Mutational steps in a minibinder designed against a clostridial DUF523 protein

The target was a DUF523 domain-containing protein from Clostridia.

Target sequence: MRIAASACLAGRACRYDGKAKPSVEIARRLAAGEEILLICPECLGGLEIPREPSELTGTGKAVLQGQARVVGRDGADRTAQFLAGAQQALAQLKEAGIKKVYLKSKSPSCGVGKIYDGTFTGTLTAGNGVAAELFLQNGIEAVCIDE

Starting binder sequence: SRKRRLVRRAIRRIMRTGPLDDAERAVLEKLMDALEGIDDDMSPEEVAAALAEFAVRTAEEGIEDEDDFWTFITFAREILRELRAEEAEALR

Predicted complex (target, then binder):
Amino acid sequence: MRIAASACLAGRACRYDGKAKPSVEIARRLAAGEEILLICPECLGGLEIPREPSELTGTGKAVLQGQARVVGRDGADRTAQFLAGAQQALAQLKEAGIKKVYLKSKSPSCGVGKIYDGTFTGTLTAGNGVAAELFLQNGIEAVCIDE
Amino acid sequence: SRKRRLVRRAIRRIMRTGPLDDAERAVLEKLMDALEGIDDDMSPEEVAAALAEFAVRTAEEGIEDEDDFWTFITFAREILRELRAEEAEALR
């Protein structure tokens, strides 16, 4: 396998709302016979489907440093689950020798460059999701392809 | 074109032989109508990719079912295998 992708981009119904978000680019690659490692850091961290949406109280970098949290709309603190899921996803990427991953945009776990700002108002801010930041810090190219 | 005919034949075979629900049949019939973009310059991989792109774009508002997505990927890969087999036969 040469690449990985967020599982929801490959039609897996693993998003917080129980839906998939298929990507044309991922579908093209799968149909052409490419093997793609599918990851869902939030599911790897033990979160259920469906689940309340989560936002970060800072950036993914701040969460990794212990300076921010991952909070559900219901007020639940999901920082531990997001951290554990990011580490497990990273371990899978490393075991497969993956150097590039396609991620779902704006996700608190997988967003690259833009994420929601923790107010649950649809407001975007600069920053990476928890898993996306961890992958980048470990030399794995992370790209959002659903925008 | 020759590839357009091969793809049409493969889709009709899938429709006859597989257990398909009504939604799957409807999407395959739409794919039959949209083969205009297939030409003989495309590789088997490019053809399969184009079919998958059409399926995702056509059903984008309605793909909330994981099984439907992977059913289309499976169809595209079956067509890919048939096109590759035809190319291998033509080289003999």

All structures and binding outcomes described here were computed, and none was measured.

Step 1. F69Y and W70F were introduced into helix 4 of the binder. Phe69 had contacted target Ala10, Gly11, Pro22 and Ala27, while Trp70 had touched Ala10 and Leu30 and hydrogen-bonded to the Ala10 backbone. Against the starting design, predicted binding was stronger, and the variant became the parent sequence. Tyr69 kept Gly11 and Pro22, and Phe70 lay along the target's Ala10–Arg12 stretch. Better seating of the rings may have outweighed the loss of the tryptophan hydrogen bond, the binder Glu66 salt bridge to target Arg12 and the binder Arg77 bond to the target Glu34 backbone.

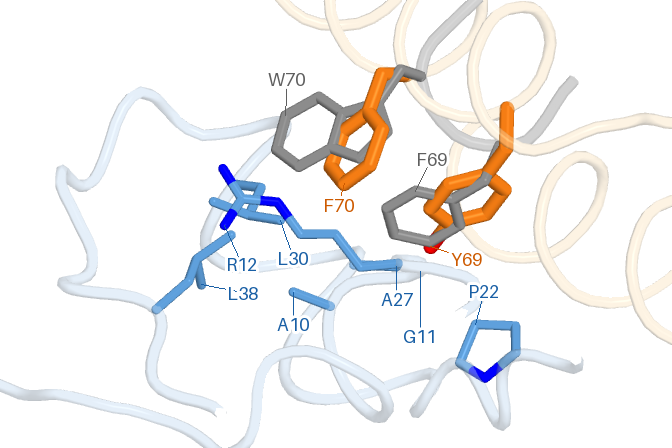
F69Y and W70F near target Ala10, Gly11, Arg12 and Pro22, with old side chains in gray, new ones in orange and target residues in blue. These views use one predicted model apiece and draw its polar contacts as dashes; some don't hold up in repeat predictions, and the text doesn't count them.

Step 2. E66D, F70V and R84Q were combined. Binder Glu66 had contacted target Arg12 and hydrogen-bonded to the Ala13 backbone, Phe70 had covered Ala10–Arg12, and Arg84 had grazed Ala32. The mutations produced much weaker predicted binding and were discarded. Asp66 preserved the hydrogen bond, but neither Val70 nor Gln84 held a stable contact. Valine was probably too short to replace the ring.

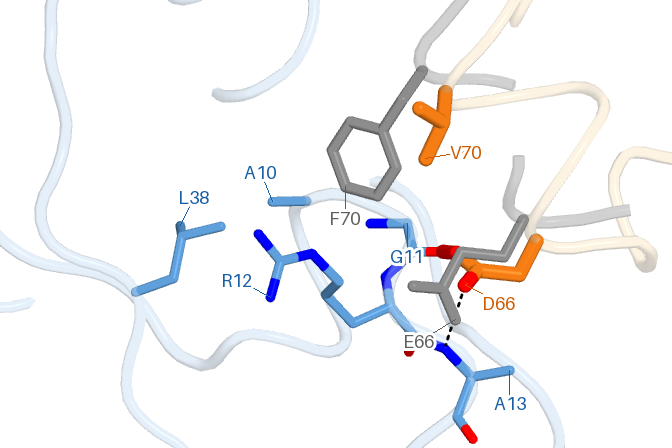
E66D and F70V beside target Ala10, Gly11, Arg12 and Ala13.

Step 3. A10L in binder helix 1 was paired with L20A in a binder loop, neither site having been in sustained contact with the target. The variant was predicted to be strongly detrimental and was dropped. Both positions remained off the interface, so the contacts did not explain the loss. Disturbed packing within the binder was one possibility.

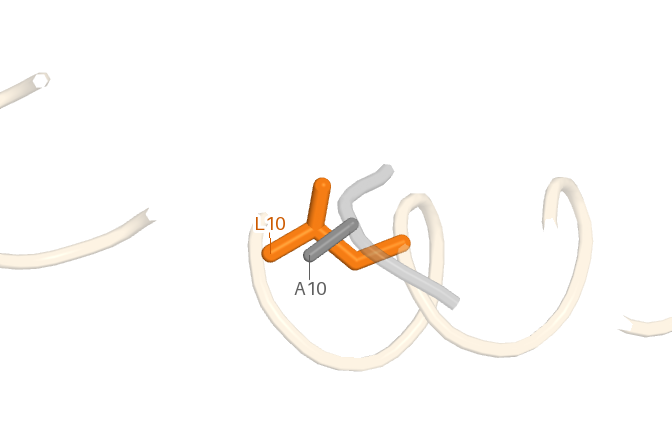
Binder mutation A10L, with no target residue near enough to be drawn.

Step 4. A52W, V56Y and Y69L were introduced together. Binder Ala52 had faced target Ala27 and Arg28, Val56 had contacted Pro22 and Val24, and Tyr69 had rested on Gly11 and Pro22. Modeling suggested that the binder lost much of its affinity, and the parent sequence was kept. Trp52 additionally reached target Val24 and Ala31, but Tyr56 lost Pro22, Leu69 only brushed it, and Glu66 disengaged from Arg12 and Ala13. The bulkier helix 3 residues may have pried the binder away from this target loop.

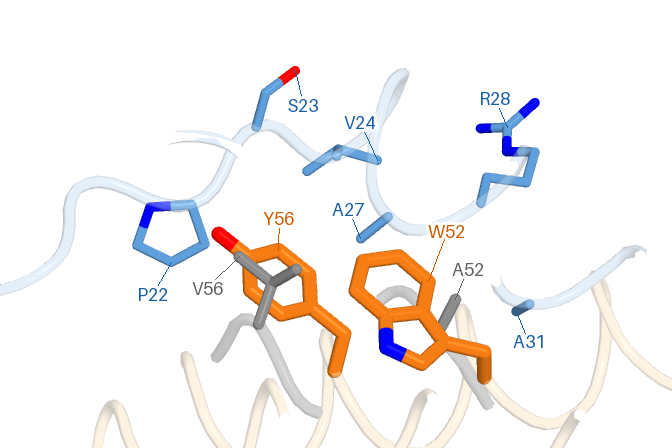
A52W and V56Y with target Pro22, Val24, Ala27, Arg28 and Ala31.

Step 5. A52M and E53F were combined with A76F. Binder Ala52 had contacted target Ala27 and Arg28, Glu53 had touched Val24 and formed a salt bridge with Arg28, and Ala76 had skimmed Ala31. Relative to the parent sequence, predicted binding was far weaker, and the mutations were not retained. No reliable bound arrangement emerged. Enlarging residues that faced the target helix closely may have left too little room.

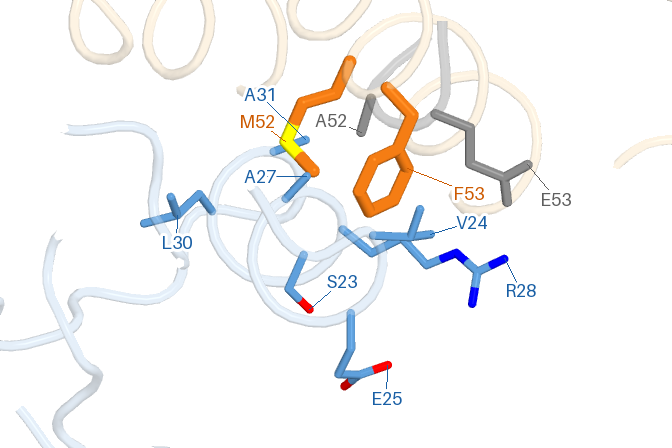
E53F and A52M, superimposed on the parent's pose, near target Val24, Ala27, Arg28 and Ala31.

Step 6. A48V, A49L and L80Y were tested. Binder Ala48 had made marginal contact with target Ala31, Ala49 had touched Arg28, and Leu80 had touched Ala32. These mutations yielded tighter predicted binding, and the variant became the parent sequence. Val48 now sat firmly against Ala31, which binder Ile73 also reached, while Leu49 and Tyr80 kept their predecessors' partners. Fuller coverage of the target helix's alanine-rich end plausibly compensated for the loss of the salt bridge from binder Glu53 to Arg28.

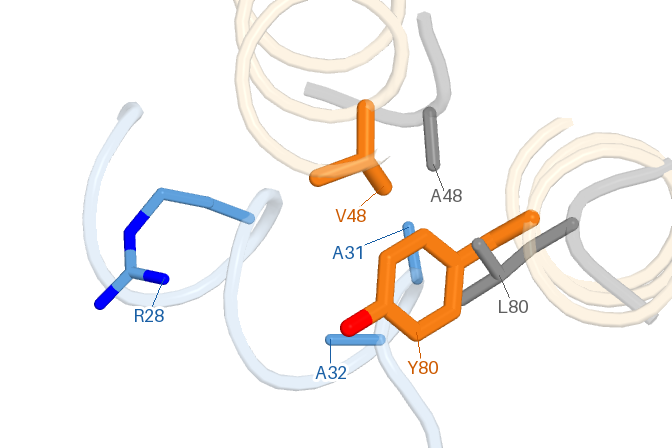
L80Y and A48V beside target Arg28, Ala31 and Ala32.

Step 7. E53R, E66I and F70S came next. Binder Glu53 had contacted target Val24, Glu66 had engaged Arg12 and the Ala13 backbone, and Phe70 had spanned Ala10–Arg12. The combination was computed to be highly detrimental and was set aside. Arg53 still touched Val24, and Ile66 touched Gly11 and Arg12 but could not supply the hydrogen bond. Ser70 lost steady contact altogether. A weakened hold on the target loop, or repulsion between Arg53 and target Arg28, could have been responsible.

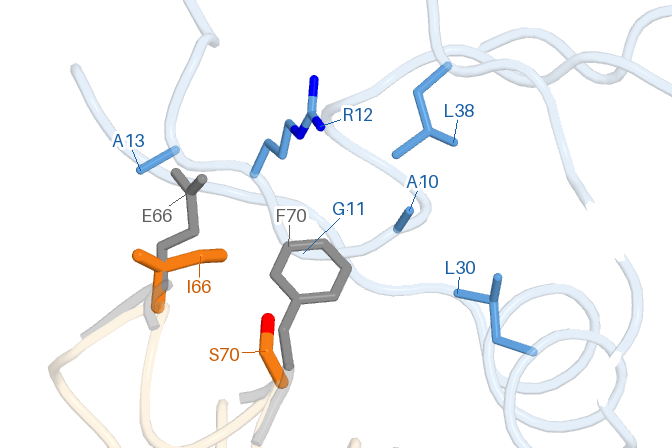
E66I and F70S near target Ala10, Gly11, Arg12 and Ala13.

Step 8. K3M and R13E altered helix 1 residues of the binder that had no persistent target contact. Modeling indicated that the binder retained about the same affinity, and the parent sequence stood. Met3 and Glu13 also stayed clear of the target, which probably explained why even a charge reversal was tolerated.

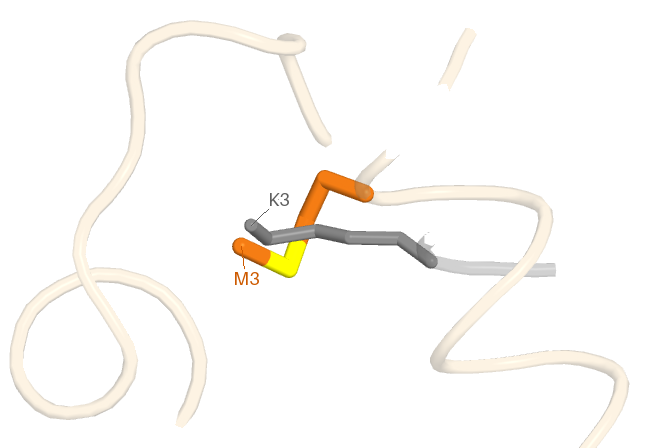
Binder mutation K3M, with no target residue close enough to be shown.

Step 9. V56T and Y69I changed binder residues that shared target Pro22, with Val56 also contacting Val24 and Tyr69 contacting Gly11. Compared with the parent sequence, predicted binding was much weaker, and the variant was rejected. The complex could not be modeled with confidence. Adding a hydroxyl at 56 while removing the ring at 69 may have spoiled the nonpolar enclosure of the proline.

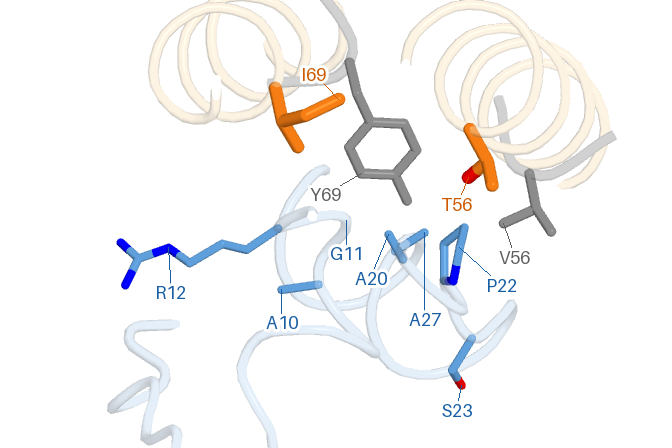
Y69I and V56T around target Gly11, Pro22 and Ala27.

Step 10. F70Q and A76I were paired. Binder Phe70 had lain over target Ala10–Arg12, and Ala76 had only just reached Ala31. The pair produced weaker predicted binding and was not carried forward. Gln70 hydrogen-bonded to the Ala10 backbone, and Ile76 made fuller contact with Ala31. These gains apparently failed to replace the broad surface of the phenyl ring, although a cost from Ile76 could not be excluded.

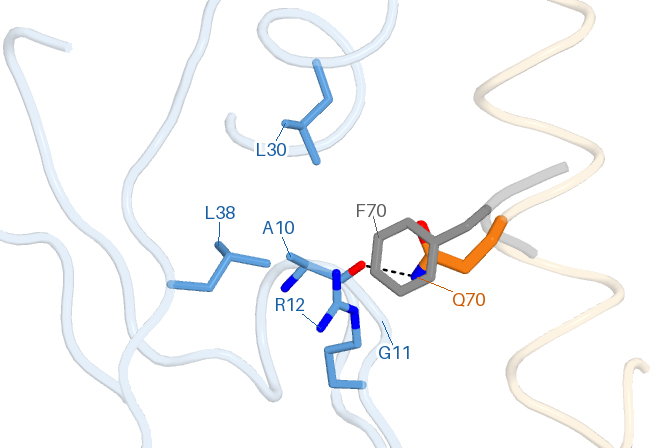
F70Q beside target Ala10, Gly11 and Arg12.

Step 11. L49K, E53A and E66D were introduced. Binder Leu49 had contacted target Arg28, Glu53 had contacted Val24, and Glu66 had met Arg12 and the Ala13 backbone. The variant was predicted to be detrimental, leaving the parent sequence in place. Asp66 kept both interactions, whereas Ala53 scarcely reached Val24 and Lys49 placed a positive charge against Arg28. The helix 3 mutations therefore seemed the likelier cause.

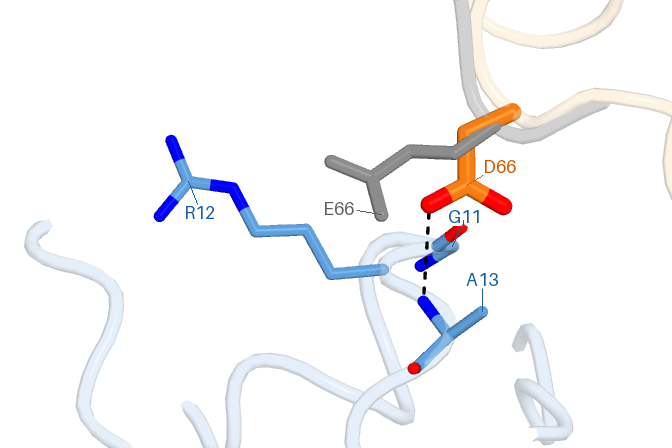
E66D with target Gly11, Arg12 and Ala13.

Step 12. A26R, at a binder helix 2 site without lasting target contact, accompanied V48L, at a site touching target Ala31. In the model, the binder's affinity was essentially unchanged, and the parent sequence was kept. Arg26 stayed off the interface. Leu48 extended to target Arg28 and Ala32, but Leu49 lost Arg28, suggesting that contact had merely been redistributed between neighbors.

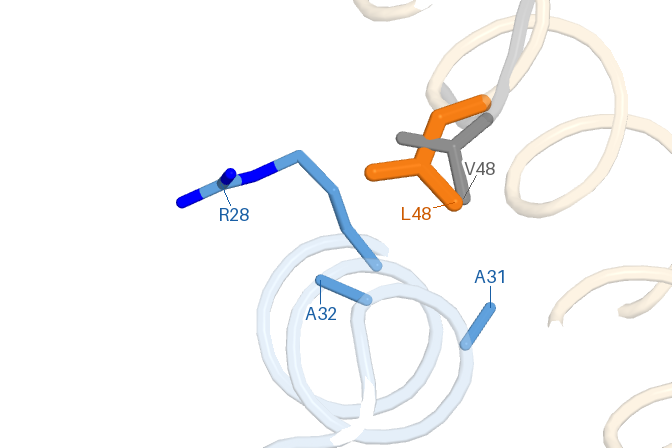
V48L beside target Arg28, Ala31 and Ala32.

Step 13. A52F and E66K were combined. Binder Ala52 had adjoined target Ala27 and Arg28, and Glu66 had engaged Arg12 and the Ala13 backbone. Against the parent sequence, predicted binding was far weaker, and both mutations were abandoned. No dependable binding mode was obtained. Crowding at 52 would fit the earlier tryptophan and methionine variants, but Lys66 may also have been repelled by target Arg12.

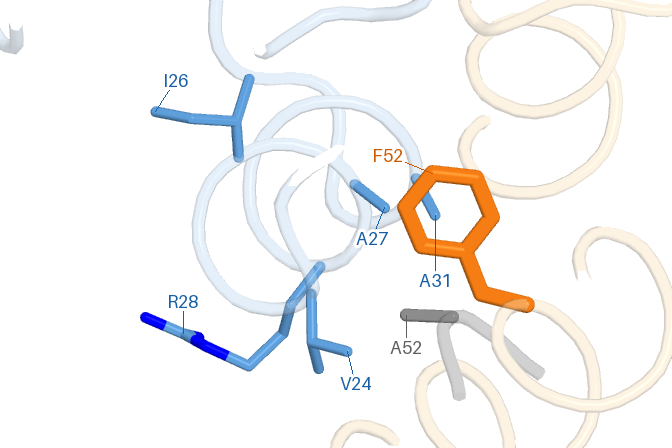
A52F, overlaid on the parent's pose, near target Val24, Ala27, Arg28 and Ala31.

Step 14. L49I, E53Q and Y69W were tested together. Binder Leu49 had touched target Arg28, Glu53 had touched Val24, and Tyr69 had contacted Gly11 and Pro22. The mutations gave much weaker predicted binding and were discarded. The binder's placement was too uncertain for contacts to be assigned. Tryptophan may have been too large for the site at 69, though branching at 49 or loss of charge at 53 could also have mattered.

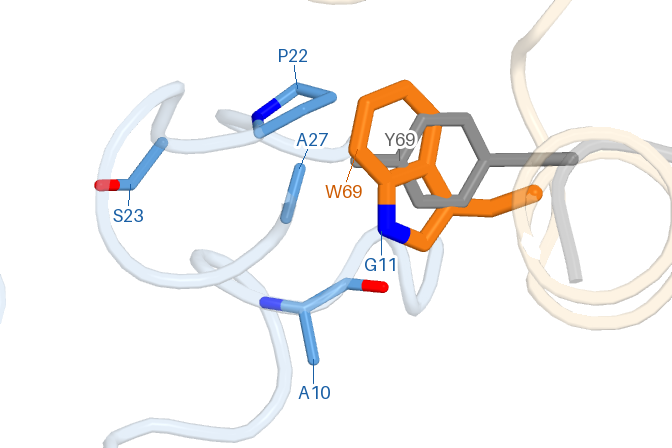
Y69W among target Ala10, Gly11, Pro22 and Ala27.

Step 15. A59Y and E60S changed the binder loop between helices 3 and 4. Ala59 had lightly touched target Pro22, and Glu60 had made no regular contact. The variant was predicted to be beneficial and became the parent sequence. Neither new residue engaged the target steadily. Instead, binder Glu61 settled against target Ala20 with a backbone-to-backbone hydrogen bond, and binder Ile63 reached Ala13. The gain was probably indirect, arising from a repositioned loop.

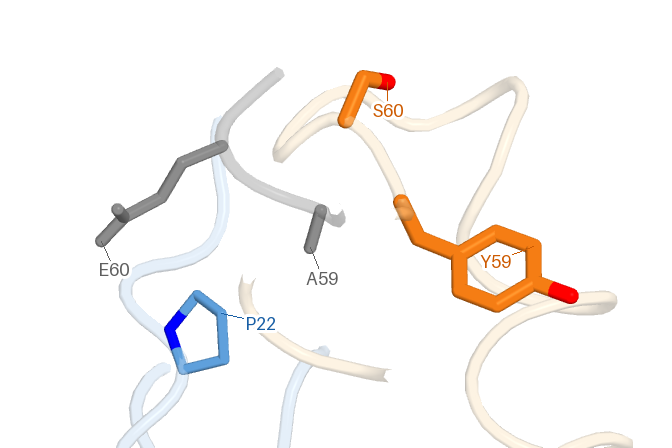
A59Y and E60S near target Pro22.

Step 16. E53L and Y80F replaced binder residues that had contacted target Val24 and Ala32, respectively. Modeling suggested that the binder lost a great deal of affinity, and the parent sequence was retained. Leu53 and Phe80 kept those partners, and Tyr59 gained Pro22, but the loop contacts of Glu61 and Ile63 disappeared. Their loss may have contributed, although the local contacts did not show how either mutation caused it.

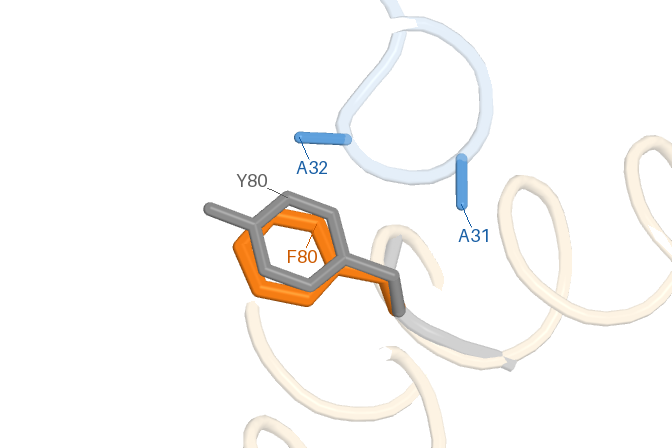
Y80F beside target Ala31 and Ala32.

The best design came from step 15 and carried A48V, A49L, A59Y, E60S, F69Y, W70F and L80Y. Its interface was modeled confidently, and its predicted binding was far stronger than that of the starting design.

Final binder sequence: SRKRRLVRRAIRRIMRTGPLDDAERAVLEKLMDALEGIDDDMSPEEVVLALAEFAVRTYSEGIEDEDDYFTFITFAREIYRELRAEEAEALR

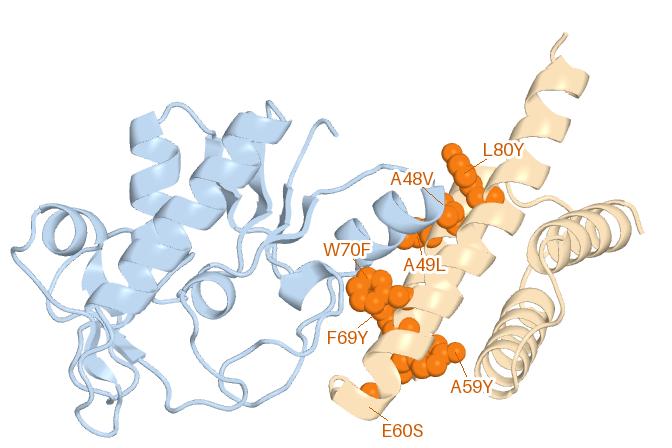
The final complex, with the target in pale blue, the binder in pale orange and side chains differing from the start as orange spheres.

Because mutations were always grouped, preferences at individual positions remained inferences. Along the target helix, the predictions favored Val or Leu at binder position 48 against Ala31, Leu49 against Arg28, a small Ala52 against Ala27 and Arg28, and Tyr80 against Ala32. Binder Ile73, contacting target Ala27, Leu30 and Ala31, and Arg77, bonded to the Leu30 backbone, supported this region but were never varied. Glu53 was favored beside target Val24 even without its salt bridge, since every variant replacing it fared worse.

At the target loops, the predictions favored binder Val56 and Tyr69 around Pro22, Phe70 over Ala10–Arg12, and Glu66 next to Arg12 and the Ala13 backbone. They also favored a binder loop containing Tyr59 and Ser60, in which Glu61 bonded to the target Ala20 backbone. They argued against bulk at 52, aliphatic residues or tryptophan at 69, nonaromatic residues at 70, positive charges facing target Arg12 or Arg28, and the paired A10L and L20A mutations away from the interface.